# Mutating a minibinder against a bacterial DUF3108 protein

The target was a bacterial DUF3108 domain-containing protein.

Target sequence: MKSYIRSLRGVAAVALTAVLAAGAADASAQQARLPFRAGELATYQVKLAGASVGQGTLQVVGLETIRGEQTFHTRMTINGRVTLARVEDVYESWIDTDGLFSRRFHQNLHEVRYRRNRTYDFFPENRTYRRENGSTGTIPTNQPLDDLSFLYYARTLPLEVGAVYTLPRYFKASGNPVVLRVVRRETVSVPAGRFRTIVVQPVIKTDGLFGEGGQAEVFLSDDEHRIPVLIRSRVPIVGSLTMLLRTFRPGT

Starting binder sequence: MDEEMIELIREMIDEVMRRLEKRRRSGGSSSSFDDDDDDDIEELERLLQYLRRRLARALEEAR

This is the structural model for those sequences.
């Protein structure tokens, strides 16, 4: 009777652990099934203002602890030149590994002679942010997204053509709601090869990377990696941006 | 090359002016405003001044 009860408790604990472990294994399996991991690196041929004149990267640099919480440190770089118009833009986001929201957002933008250098630390529990200069503000959600983290978040969504996601999660209230449309399937050829893709159309009510004026499109590979194979968007000053995948290395 | 450069400079001027207008409208309400808009306005104004000088130079050189 005692060994039988222990077996039932073991089965119930395994079932409860399998429900919690199915929950934790589903959360672990979902993290293991996240389309990105630390060490992911994509490199791009970049077109600025329609000219093929640059290079860029999109990467998950690694894991980093922000105020005691584990995050994916992600980085996007855009470098190029068209006539006098030099572009050297860096975006960084620290994305909570469990909740998939931003804990820190950094912009270091150099376009022609335009400079923007901002760092936002997010305190979702208080619905506030703090800038690098000490100024503070409110955020409209306890699960904020920024211009770069929204790209990674979109890769985690169910991507059925016709789906529309309306997300009040941009860290500045005036950028909301964010609308992400899954608009079509398309096969594209880029320097890295030929890919079947799912095309996603994100709109953030800002002048940023996925701002209203550009009608941005992100072509995600139709596989477990959801690779951004082709990105059509804008940079703040120089305008039209196209990123065409050259190389991809999955994370470990 | 000269004509393409002039057109690009004009397009950048137009974009900077559009962003300035948007920032100034947003910055008119203190309830939705933060320091980002003020700092960005100053950077955009400096860029606009630079681009206008470059445009004037390019137009003179095309004469």
């Amino acid at each position: 009777m005692k060994s039988y009860i222990r077996s039932l408790r073991g089965v119930a604990a395994v079932a409860l652990t399998a429900v919690l472990a199915a929950g934790a294994a589903d959360a672990s399996a979902q993290q293991a099934r996240l389309p990105f991991r630390a060490g992911e690196l994509a490199t791009y041929q970049v077109k600025l203002a329609g000219a093929s004149v640059g290079q860029g990267t999109l990467q998950v640099v690694g894991l980093e602890t922000i105020r005691g919480e584990q995050t994916f440190h992600t980085r996007m770089t855009i470098n190029g030149r068209v006539t006098l118009a030099r572009v050297e833009d860096v975006y960084e986001s620290w994305i909570d590994t469990d909740g998939l929201f931003s804990r820190r957002f950094h912009q270091n933008l150099h376009e022609v002679r335009y400079r923007r250098n901002r760092t936002y630390d997010f305190f979702p529990e208080n619905r506030t942010y703090r800038r690098e200069n000490g100024s503070t503000g409110t955020i409209p959600t306890n699960q904020p997204l920024d211009d770069l983290s929204f790209l990674y978040y979109a890769r985690t969504l169910p991507l059925e053509v016709g789906a529309v996601y309306t997300l009040p999660r941009y860290f500045k209230a005036s950028g909301n709601p964010v609308v992400l449309r899954v608009v079509r399937r398309e096969t594209v050829s880029v320097p890295a090869g030929r890919f079947r893709t799912i095309v996603v159309q994100p709109v953030i009510k800002t002048d940023g990377l996925f701002g209203e004026g550009g009608q941005a499109e992100v072509f995600l590979s139709d596989d477990e990696h959801r690779i951004p194979v082709l990105i059509r968007s804008r940079v703040p000053i120089v305008g039209s941006l196209t990123m065409l995948l050259r190389t991809f290395r999955p994370g470990t | 090359m000269d004509e393409e450069m002039i057109e690009l400079i004009r397009e950048m001027i137009d974009e900077v002016m559009r962003r300035l207008e948007k920032r100034r409208r947003s910055g008119g309400s203190s309830s939705s405003f933060d320091d980002d808009d003020d700092d960005d306005i100053e950077e955009l104004e400096r860029l606009l001044q630079y681009l206008r000088r470059r445009l004037a130079r390019a137009l003179e050189e095309a004469r």

All structures and effects on binding described here were computed, and none was measured.

## 1. D39E and D40T

In the binder's second helix, D39 formed salt bridges with target R118 and R131, while D40 paired with target R116 and hydrogen-bonded to Y114. The calculation strongly disfavored the combination of D39E and D40T. The variant could not be placed reliably on the target, and this result alone could not assign the loss to either mutation.

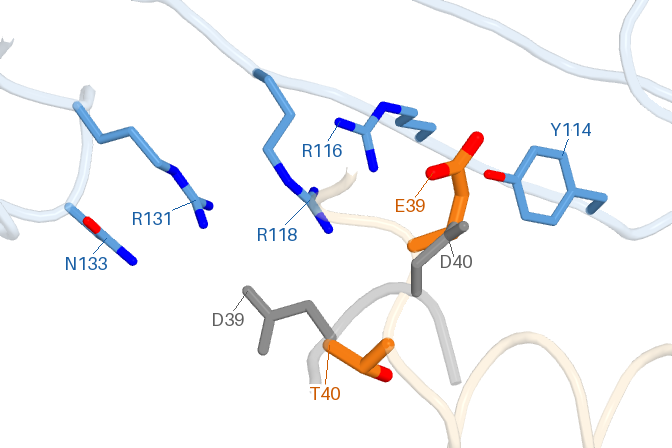
D39E and D40T laid onto the parent's pose near target Y114, R116, R118 and R131, with old side chains gray, new ones orange and target residues blue. In every panel, a dashed line is a polar contact in that particular model; the discussion ignores those that don't recur across predictions.

## 2. Y50H

Binder Y50 rested against target V112 and R113. Predicted affinity decreased with Y50H, and the starting sequence remained the parent. No dependable bound structure emerged, so it is only a guess that the smaller ring covered this patch less well.

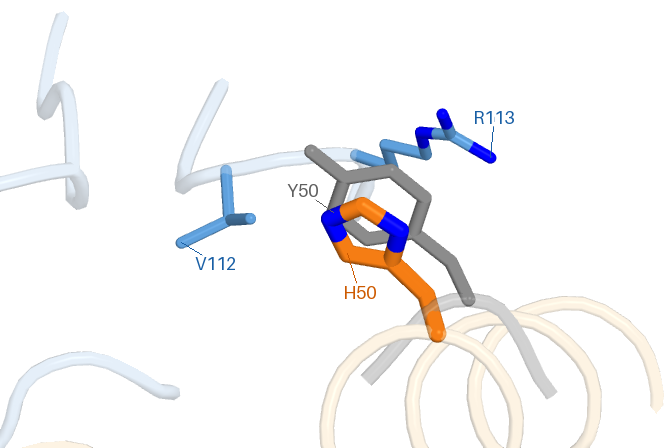
Y50H beside target V112 and R113.

## 3. R19F

In the binder's first helix, R19 lay against target D207 and P236 and hydrogen-bonded to their backbone. R19F left predicted affinity essentially unchanged and was not kept. The phenyl ring touched both residues and also target I237, so added nonpolar contact may have offset the lost hydrogen bonds.

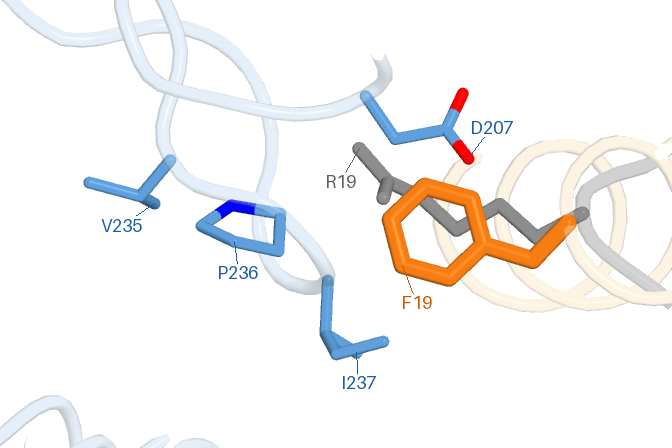
R19F near target D207, P236 and I237.

## 4. D39E

This variant carried only D39E, lengthening the binder side chain that leaned on target R118 and paired with both R118 and R131. The calculation favored it, and it became the parent sequence.

E39 kept both salt bridges, while binder D36 traded close contact with target Y120 for R118. The extra methylene may have let the carboxylate meet the arginines more comfortably. Because variant 1 differed from this sequence only by D40T, that mutation accounted for the earlier loss in this background.

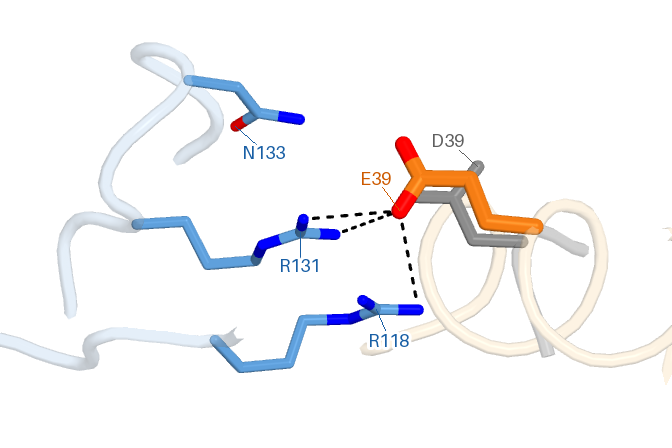
D39E with target R118, R131 and N133.

## 5. L47I

Binder L47 sat among target V112, Y114 and I237. L47I, which moved the side chain's branch closer to the backbone, was disfavored by the calculation. Isoleucine still touched Y114 and I237 but exchanged V112 for R113, and contacts along the binder's first helix shifted too. Since the two residues are the same size, shape or isoleucine's lower helix propensity probably mattered.

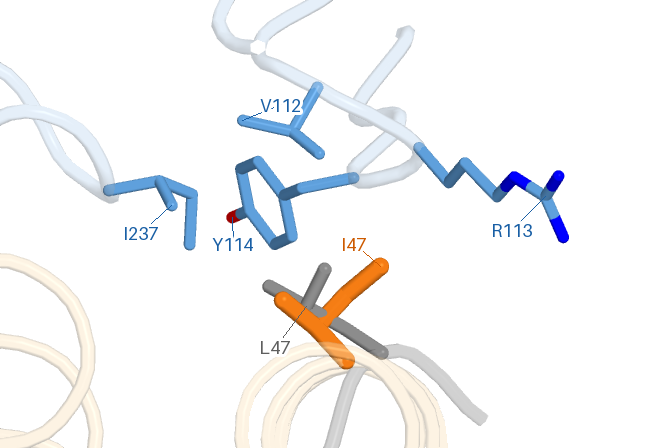
L47I among target V112, R113, Y114 and I237.

## 6. M12V

Binder M12 reached into a hydrophobic patch formed by target A85, V112, I237 and V238. With M12V, predicted affinity decreased. Valine only grazed I237, which suggests that a nonpolar side chain also needed length to fill this site.

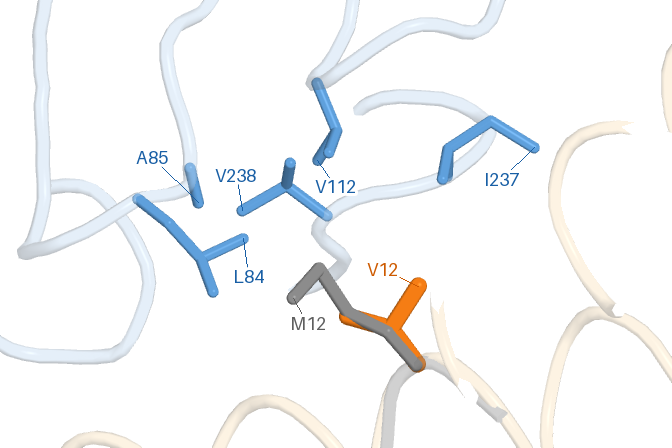
M12V facing target A85, V112, I237 and V238.

## 7. L8F and Y50D

L8F enlarged a binder residue touching target V82, and Y50D replaced the ring lying on target V112 and R113. The pair was disfavored by the calculation.

F8 added contacts with target A85 and V238, but binder I9 lost target L84 and binder M12 lost target I237. D50 retained only R113. The phenyl ring may have displaced its neighbors, or the missing tyrosine may have been costly; the two effects were not separated.

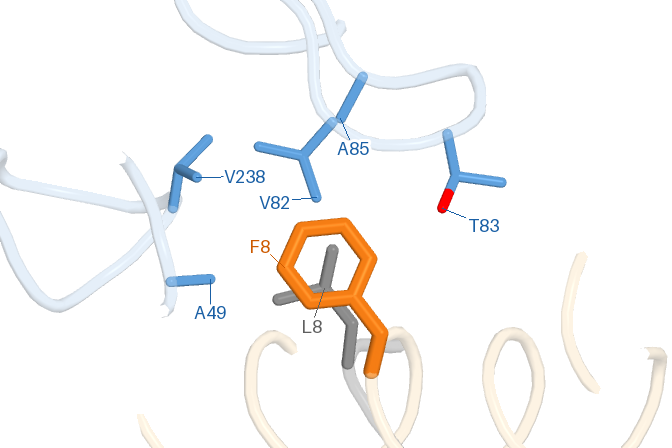
L8F near target V82, A85 and V238.

## 8. D40N

D40N removed the charge from the binder aspartate that paired with target R116 and hydrogen-bonded to Y114, while roughly preserving its shape. Predicted affinity decreased sharply, and the variant had no reliable placement on the target. In this parent sequence, the carboxylate apparently provided an anchor that an amide could not.

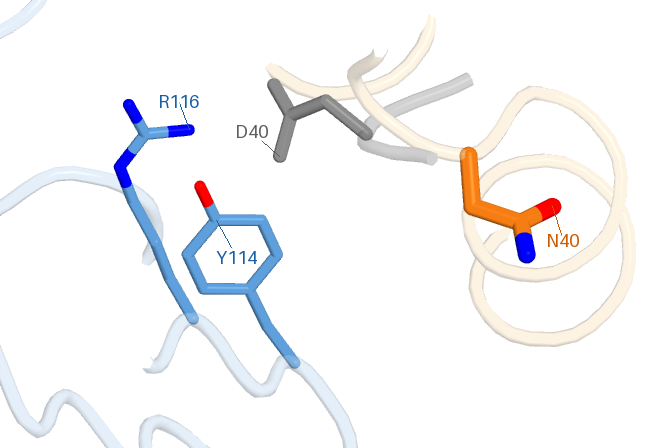
D40N beside target Y114 and R116.

## 9. R19M

R19M put a flexible, uncharged side chain in place of the binder arginine that hydrogen-bonded to the backbone of target D207 and P236. Predicted affinity increased, and the mutation joined D39E in the parent sequence.

M19 settled against target I237. Phenylalanine had also reached I237 without a net gain, so hydrophobicity alone was an incomplete explanation; methionine's flexibility may have allowed an easier fit.

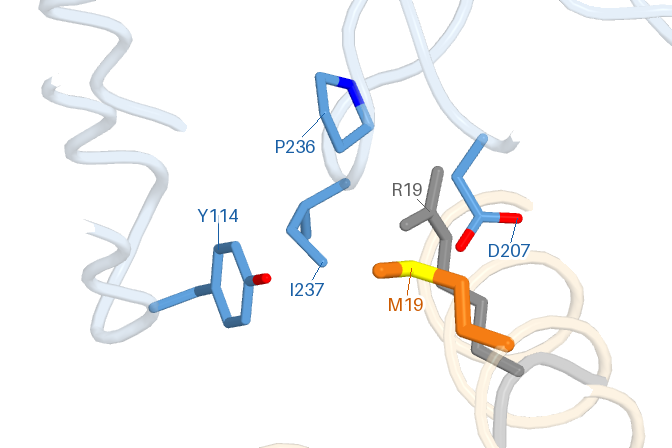
R19M with target D207, P236 and I237.

## 10. M5H

Near the binder's N-terminus, M5 only brushed target T83. The calculation was indifferent to M5H, so the parent sequence stayed as it was. Histidine hydrogen-bonded to T83 and touched both T83 and L84. These additions brought no clear benefit, perhaps because an exposed hydrogen bond merely replaces one with water.

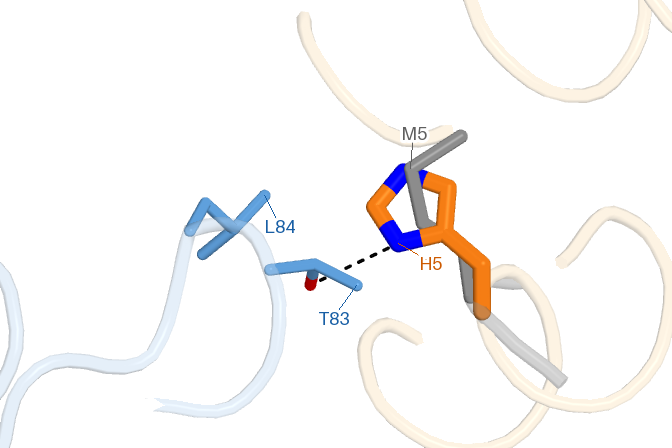
M5H next to target T83 and L84.

## 11. M12G

M12G deleted the binder side chain that, in this parent, contacted target A85, I237 and V238. A large decrease in predicted affinity followed. Glycine made no lasting contact, and binder L8 and V16 lost their hold on target V82 and I237, respectively. Together with M12V, this suggested that methionine seated the whole first helix, although glycine may also have destabilized the helix itself.

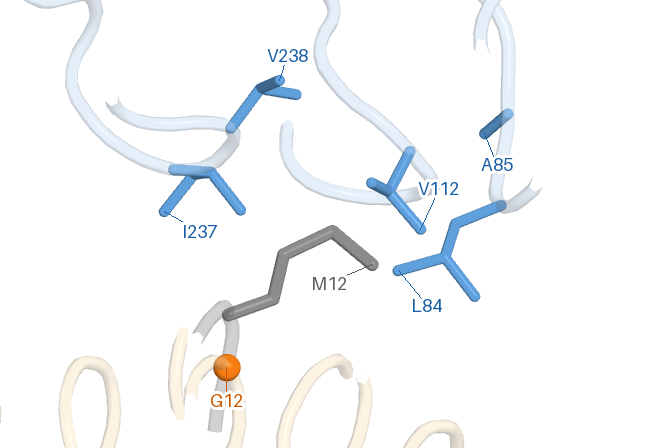
M12G opposite target A85, V112, I237 and V238.

## 12. L47H

At this stage binder L47 touched target V112 and I237. L47H was favored by the calculation and carried forward.

Histidine kept those contacts, added target R113 and Y114, and hydrogen-bonded to the Y114 backbone. Elsewhere, binder M12 regained target V112, and binder K22 paired with target E212. Unlike isoleucine, the flat, polar ring could probably satisfy both the nonpolar side chains and the nearby backbone.

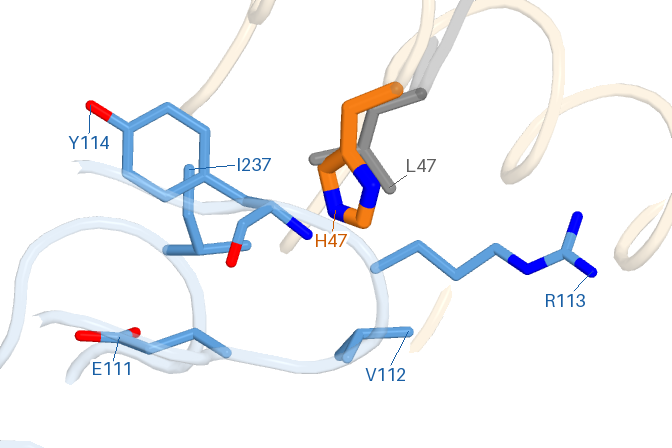
L47H among target V112, R113, Y114 and I237.

## 13. R10K

Binder R10 had no persistent contact with the target, and R10K preserved its positive charge. Predicted affinity decreased. Lysine did not engage the target either, so the contacts did not explain this result.

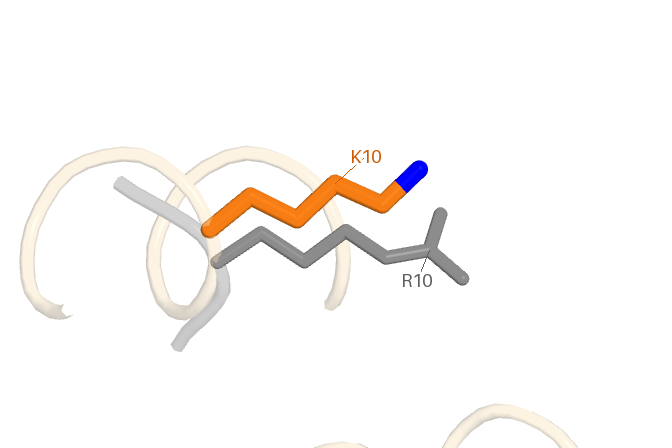
R10K, with no target residue close enough to be drawn.

## 14. M5E and E15R

M5E changed a binder residue touching target L84, while E15R reversed the charge of one that formed a salt bridge with target R234. Together they increased predicted affinity, and both entered the parent sequence.

E5 lay against target T83 and L84. R15 gave up the salt bridge but hydrogen-bonded to the backbone of target I237 and V238 and touched G239. Binder E43 also gained contact with target R115. Arginine is well suited to exposed loop carbonyls, which offers a plausible reason, but neither mutation was tested alone.

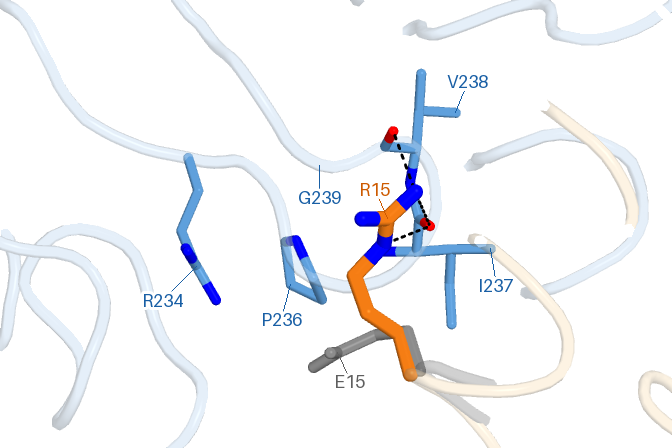
E15R near target R234, I237, V238 and G239.

## 15. K22R

Binder K22 formed a salt bridge with target E212. K22R made no appreciable difference to predicted affinity and was not retained. Arginine kept that pairing, added one with target D207 and touched T206. The cost of desolvating and ordering these charged groups may have canceled their benefit.

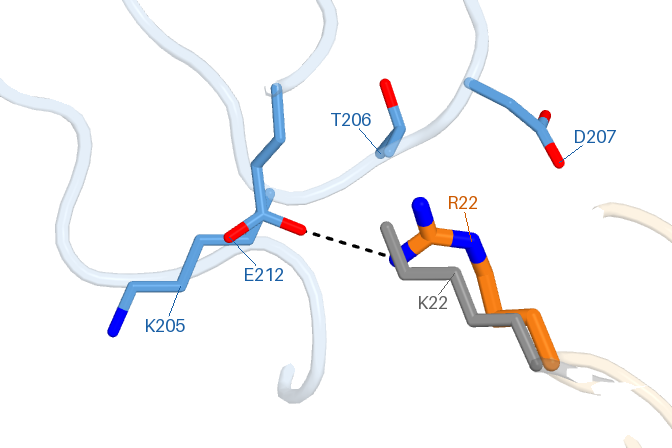
K22R with target T206, D207 and E212.

## 16. D40T

Binder D40 still paired with target R116 and hydrogen-bonded to Y114 when D40T was made on its own. Predicted affinity held about level, and the parent sequence kept its aspartate.

T40 hydrogen-bonded to target R116 and R118, and binder D36 gained a salt bridge with target R131, which may have compensated for the lost charge. The contrast with variant 1 suggested that the mutations adopted at other positions had made the interface less dependent on D40.

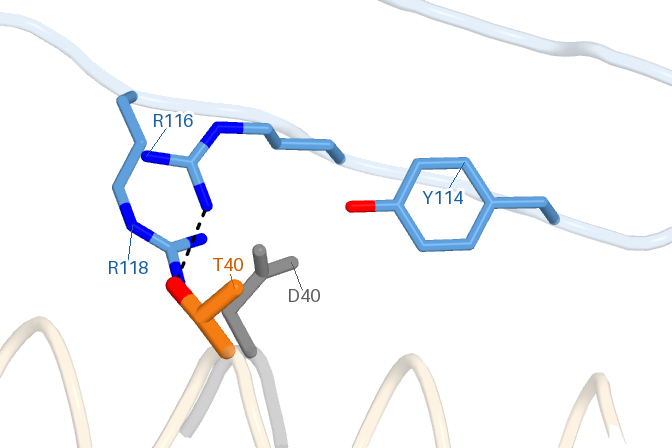
D40T beside target Y114, R116 and R118.

## The final design

Variant 14 was the best overall, carrying M5E, E15R, R19M, D39E and L47H. The calculation favored it over the starting binder by a wide margin.

Final binder sequence: MDEEEIELIREMIDRVMRMLEKRRRSGGSSSSFDDDDDEDIEELERHLQYLRRRLARALEEAR

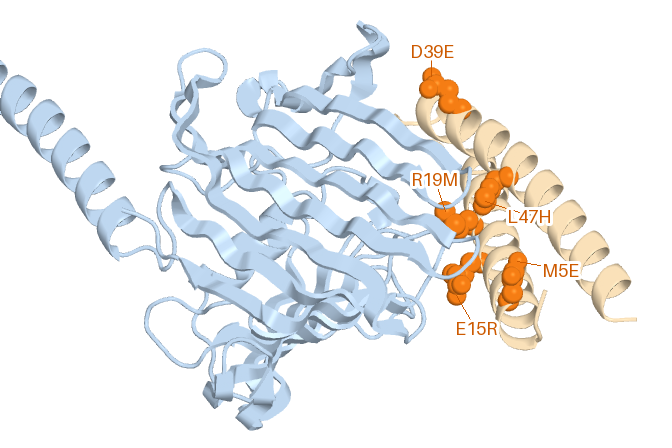
The final complex, with the target pale blue, the binder pale orange and the side chains that differ from the start as orange spheres.

## What this target wants from a binder

Along the binder's first helix, the predictions favored nonpolar coverage of target V82, L84, A85, V112, I237 and V238. The long side chain of binder M12 was central, flanked by L8 and I9, and flexible methionine was preferred at position 19. Binder R15, bonded to the target's loop backbone, was favored in combination with E5.

On the second helix, the predictions favored acidic residues facing target R116, R118, R131 and K172. Binder D36, E39 and D40 filled that role, with glutamate preferred over aspartate at 39. Farther along, the rings of binder H47 and Y50 suited the target stretch from V112 to Y114.

The changes to avoid, by these predictions, were shortening binder M12, placing isoleucine at 47, replacing Y50 with histidine, combining L8F with Y50D and, for unclear reasons, R10K. Removing the charge at position 40 was very costly early and tolerated only in the final background. Extra polar contacts from M5H or K22R did not by themselves raise predicted affinity.